The binder covered a patch of helices and loops on phosphopantetheine adenylyltransferase from Mollicutes, where nonpolar side chains lay among charged ones. The binder was a 65-residue minibinder that met this surface with its second and third helices.

Target sequence: MKIAIYPGSFDPFHQGHLNVVRKASLLFDRLYIVVSRNINKTTSFKLDSRVRLITEVTKDIKNVEVIRNDDKLTTDIAKLVDAKYIIRGLRNKNDFDYELAYYDGFKSLDPNIEVIYFISSSQTRALSSSTIKEIEFFKKD

Starting binder: SIIDRMADVYEKYKGSSKEIIKIKLYNFVVENEDEFKEKMTEDEIVELLKSVLSAIMKKYDEENQ

Here is the predicted structure of the unmutated complex.
Amino acid sequence: MKIAIYPGSFDPFHQGHLNVVRKASLLFDRLYIVVSRNINKTTSFKLDSRVRLITEVTKDIKNVEVIRNDDKLTTDIAKLVDAKYIIRGLRNKNDFDYELAYYDGFKSLDPNIEVIYFISSSQTRALSSSTIKEIEFFKKD
Amino acid sequence: SIIDRMADVYEKYKGSSKEIIKIKLYNFVVENEDEFKEKMTEDEIVELLKSVLSAIMKKYDEENQ
């Protein structure tokens, strides 16, 4: 039916990632968390350990499965599990140009794939002064 | 000990949902990775978390029958 993958190194997997998993799990019939190698770190948990740890904290979500990716393209993993959707998180404006390039890469490899972005919570983003003024105006307090 | 501190994490969050308890214990392990690795192998750390979560979920299920 509707199958999505959520790819990343997840090193470590944290509450922000779990929030994305929860949101995506409500929209799709099946969600695969695809755990890949972290080539930029030498002291992190190994790939097998990350898969096992993430599985323990996500296994109560019935339509979620964790799979390991040693060496495949994200779009190849999507094809293997018959997924037409790639889930991404968007944390802040600094990620935006990077995510546009990543999106372009996915579409060049598979033009039929859809990429869906979840904007992460605003715990670290500052509200603009105009937004604050609008909120205060309507709250009357 | 670091293992005793896992019990403190559970006690802090034991009134929360299963999901919150699990992710908080997971976060504790990954945030203190170096300290755990001084005492045990990576495989042992994974098995420790799995065992702790299993015990806690059994206790949680018994209380909520």

Helix 2 lay across target residues P12, F13, L18 and V57, while helix 3 ran past the target's F45, S49, R52 and L53. Each round compared one mutation with the baseline, the best design up to that point. All structures, and all judgments of whether binding rose, fell or held steady, were computed rather than measured.

Following Y26R in round 1, the complex showed greatly impaired predicted binding. The binder's tyrosine had rested against target F13, L53 and V57 and hydrogen-bonded to the F13 backbone. With arginine, the binder could not be placed reliably, perhaps because a flexible, charged chain fitted poorly among these nonpolar neighbors.

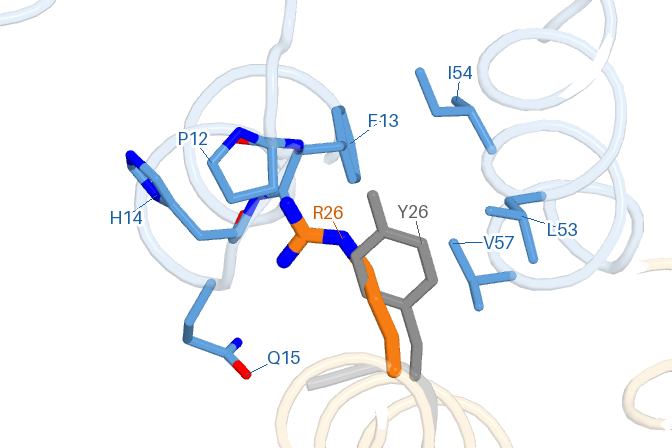
Y26R is laid onto the earlier design's pose near target F13, L53 and V57, with the old side chain gray, the new one orange and target residues blue. Throughout, dashed lines are the polar contacts of just the one model drawn; a bond that most other predictions lack is treated as absent in the text.

Round 2 assessed I23L, and this variant was predicted to bind far more strongly than the baseline. Isoleucine on helix 2 had touched target Q15 and L18; leucine kept both and also reached F13, H14 and V57. Moving the branch point away from the backbone probably let the same nonpolar bulk fit more closely. I23L was carried forward.

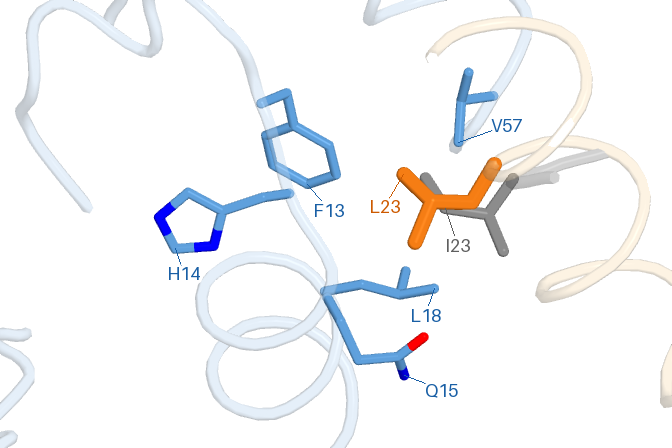
I23L is shown with target F13, H14, Q15, L18 and V57.

With E19S in round 3, the complex was expected to be less stable. The helix 2 glutamate had formed a salt bridge with target R22. Serine hydrogen-bonded to that arginine and touched target L18, but these contacts apparently did not make up for the lost charge pairing.

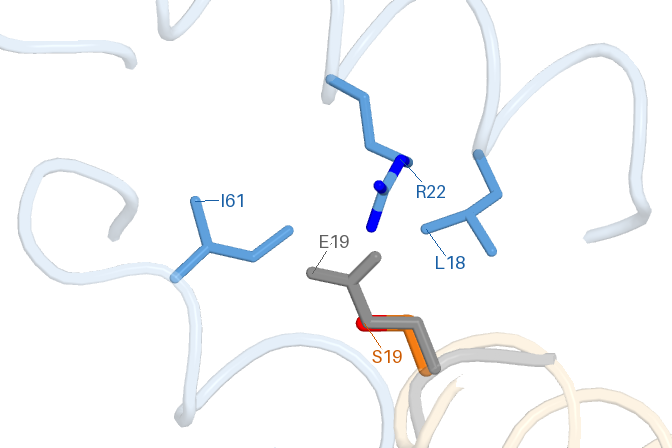
E19S is shown with target L18, R22 and I61.

In round 4, the sequence containing E33L was modelled as binding more loosely. Both side chains leaned from helix 2 onto target S44 and F45, but leucine could not keep glutamate's hydrogen bond to S44. Binder Y26 also lost its bond to the target's F13 backbone and its contact with V57, so the cost may have spread beyond the mutated site.

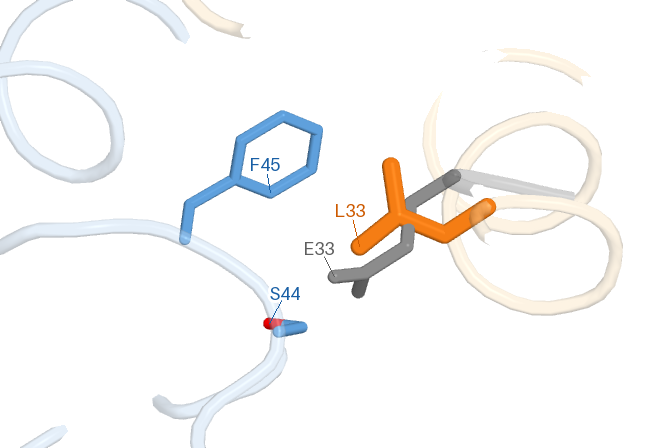
E33L is shown with target S44 and F45.

Following N27L in round 5, predicted binding improved. Asparagine on helix 2 had only grazed target F13, whereas leucine settled against target P12, whose ring plausibly suited a nonpolar partner. Binder Y26 and V30 also gained contacts with target I54 and F45, respectively. N27L joined the baseline.

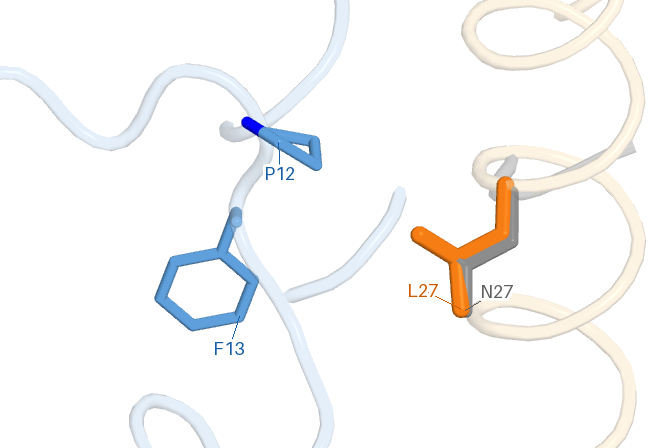
N27L is shown with target P12 and F13.

The L48F variant, assessed in round 6, was predicted to bind about as strongly as the baseline. Neither residue at this helix 3 position made lasting contact with the target, so the ring presumably had little to add. Leucine was retained.

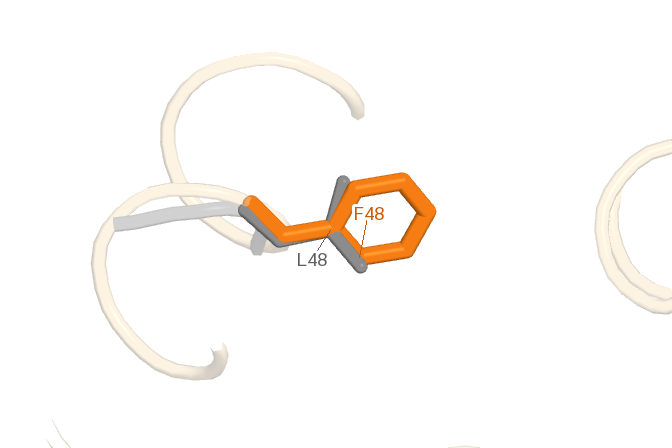
L48F is shown with no target residue near enough to draw.

With L27K in round 7, the complex was expected to be much less stable. Lysine gave up leucine's packing against target P12 and found no steady partner of its own. A charged tip was probably a poor match for the proline ring.

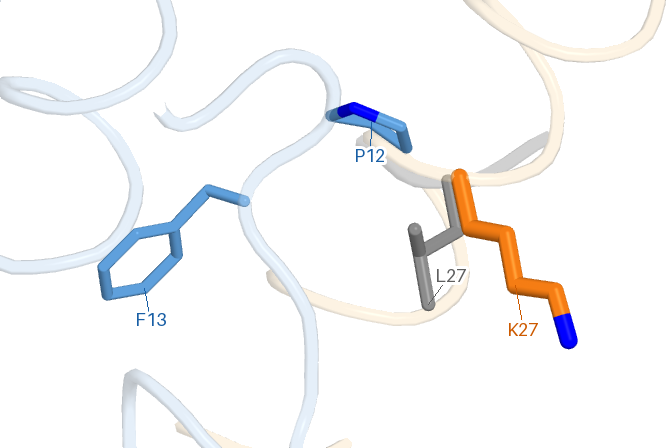
L27K is shown with target P12 and F13.

In round 8, the sequence containing E33Y was computed to bind more loosely. Tyrosine kept glutamate's packing against target S44 and F45 and added a hydrogen bond to the S44 backbone, so the contacts did not explain the decline. Since leucine had also fared worse here, the negative charge itself may have mattered.

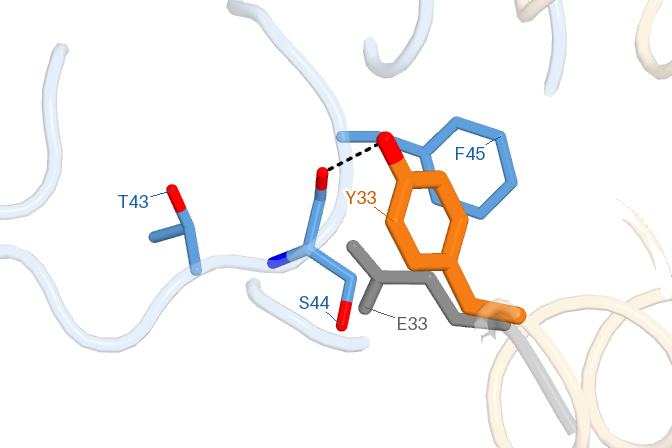
E33Y is shown with target T43, S44 and F45.

Following D43P in round 9, predicted binding was severely impaired. The aspartate had made a salt bridge with target R52, despite lying near the like-charged target D48. The variant had no dependable bound arrangement. Proline removed the charge and, with its constrained backbone, may also have distorted helix 3.

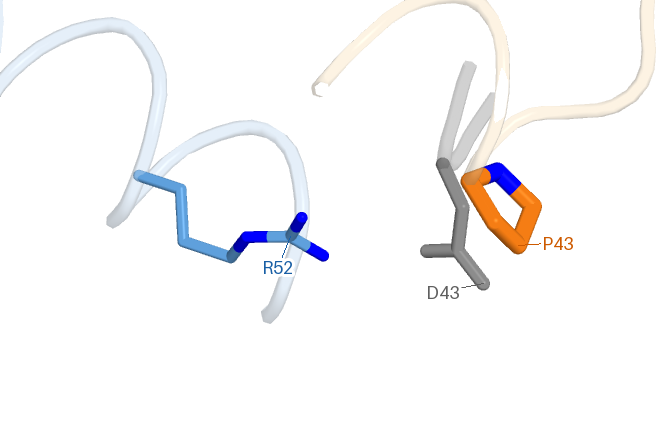
D43P is laid onto the earlier design's pose beside target R52.

Round 10 assessed E42D, which was predicted to bind less strongly than the baseline. From helix 3, glutamate had touched target F45 and K46 and hydrogen-bonded to S49 and the K46 backbone. Aspartate still engaged F45 and S49 but lost K46. With the charge unchanged, its shorter reach was the likely cause.

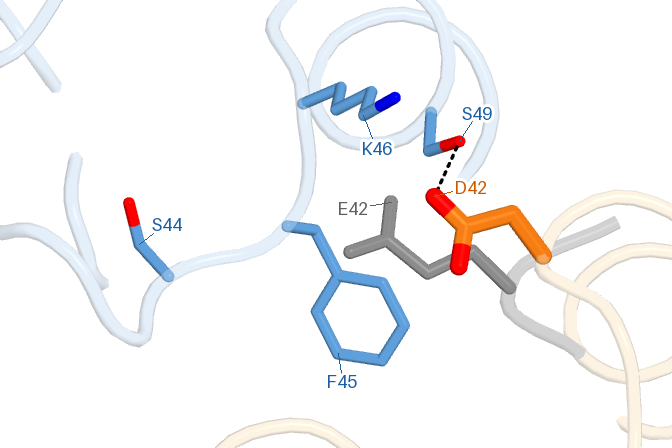
E42D is shown with target S44, F45, K46 and S49.

With Y26F in round 11, the complex was expected to be far less stable. By now the binder's tyrosine nestled among target P12, F13, L53, I54 and V57. Phenylalanine differed only in lacking the hydroxyl, yet gave no trustworthy placement, suggesting that the hydrogen bond to the F13 backbone helped anchor the ring.

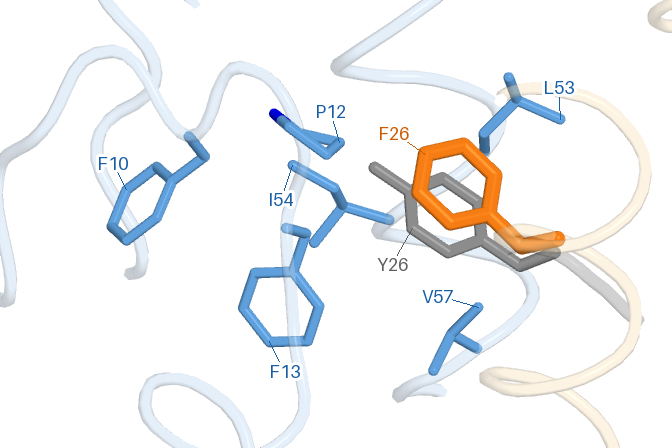
Y26F is shown with target F10, P12, F13, L53, I54 and V57.

In round 12, the sequence containing L27F was modelled as binding much more loosely. The ring lay against target H14 and Q15 instead of P12. Meanwhile, binder L23 lost target V57, and binder Y26 lost target P12 and I54. The larger side chain seemed unable to occupy leucine's place and to have unsettled its neighbors.

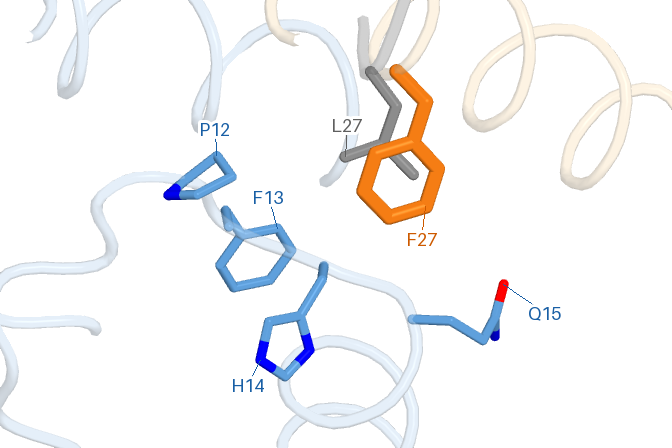
L27F is shown with target P12, F13, H14 and Q15.

Following L27P in round 13, predicted binding fell sharply. Where leucine had rested on target P12, the proline variant yielded no reliable complex to inspect. Proline lacks the amide hydrogen used in helical hydrogen bonding, so it probably disrupted helix 2.

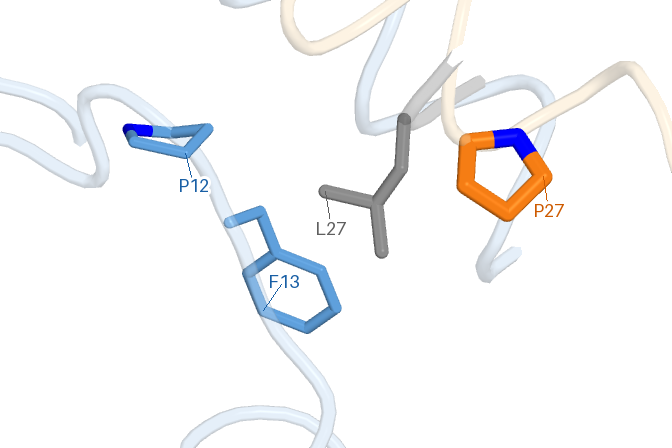
L27P is laid onto the earlier design's pose near target P12 and F13.

The K22R variant, assessed in round 14, was predicted to bind more strongly than the baseline. The helix 2 lysine had hydrogen-bonded to the target's E56 backbone, touched V57 and paired with D60. Arginine preserved all of this, adding a salt bridge to target E56 and packing against K59. Its broad guanidinium group appeared better able to span both carboxylates. K22R was kept.

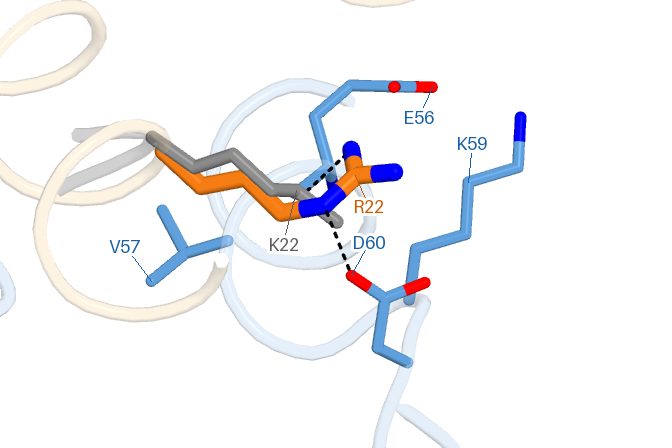
K22R is shown with target E56, V57, K59 and D60.

With M57R in round 15, the complex was expected to be much less stable. Methionine on helix 3 had scarcely reached target D60. Arginine formed a salt bridge with it but also approached the positive target K59, while binder R22 lost its packing against target V57 and K59. Repulsion and disturbed packing may have outweighed the new pairing.

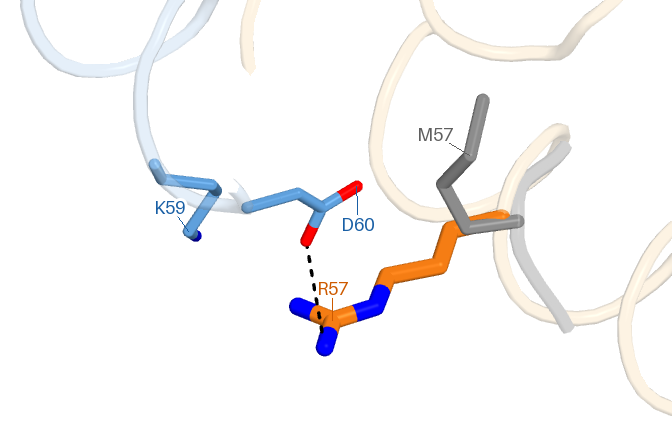
M57R is shown with target K59 and D60.

In round 16, the sequence containing L49G was computed to bind far more loosely. Leucine had pressed against target L53, whereas glycine made no sustained contact, and binder R22 lost its salt bridge to target E56. Removing the side chain likely left a gap and made helix 3 more flexible.

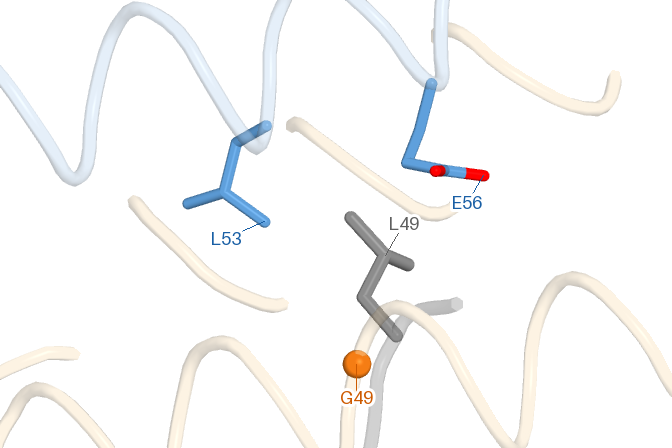
L49G is shown with target L53 and E56.

Following Y26K in round 17, predicted binding was greatly impaired. No convincing bound structure emerged to replace tyrosine's packing and its hydrogen bond to target F13. Together with the arginine and phenylalanine results, this suggested that the site favored a ring and a hydroxyl in combination.

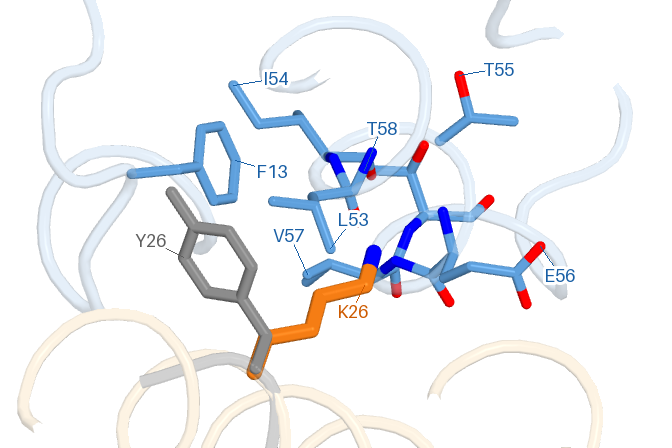
Y26K is laid onto the earlier design's pose near target F13, L53, I54 and V57.

The best design overall combined K22R, I23L and N27L, and was predicted to bind far better than the start, with a confidently modelled interface.

Final binder: SIIDRMADVYEKYKGSSKEIIRLKLYLFVVENEDEFKEKMTEDEIVELLKSVLSAIMKKYDEENQ

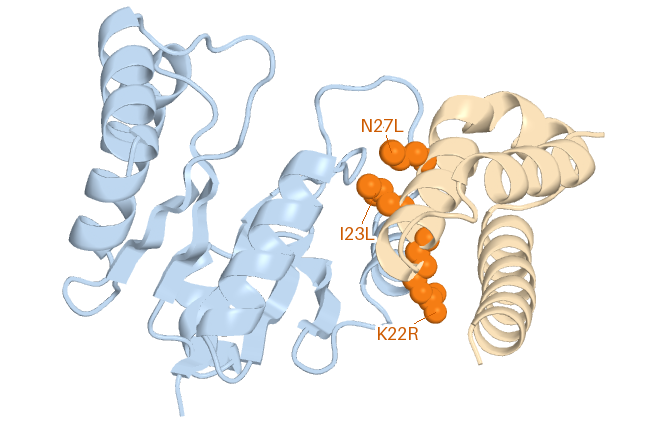
The whole final complex is shown with the target pale blue, the binder pale orange and the side chains that differ from the start as orange spheres.

On helix 2, the predictions favored tyrosine at binder position 26, packed among nonpolar target residues and bonded to the F13 backbone. They favored leucine on either side, at position 23 against target F13, L18 and V57 and at position 27 against target P12. On helix 3, leucine at position 49 covered target L53.

Around this center, they favored charged side chains with suitable reach: binder R22 for target E56 and D60, binder E19 for target R22, and binder E42 for the target's K46 backbone and S49. Binder E33 was preferred to leucine or tyrosine beside target S44 and F45, and binder D43 paired with target R52, though it was compared only with proline. The predictions argued against proline or glycine at the helical contacts tested, positive charge at binder positions 26, 27 and 57, and a bulky ring at position 27.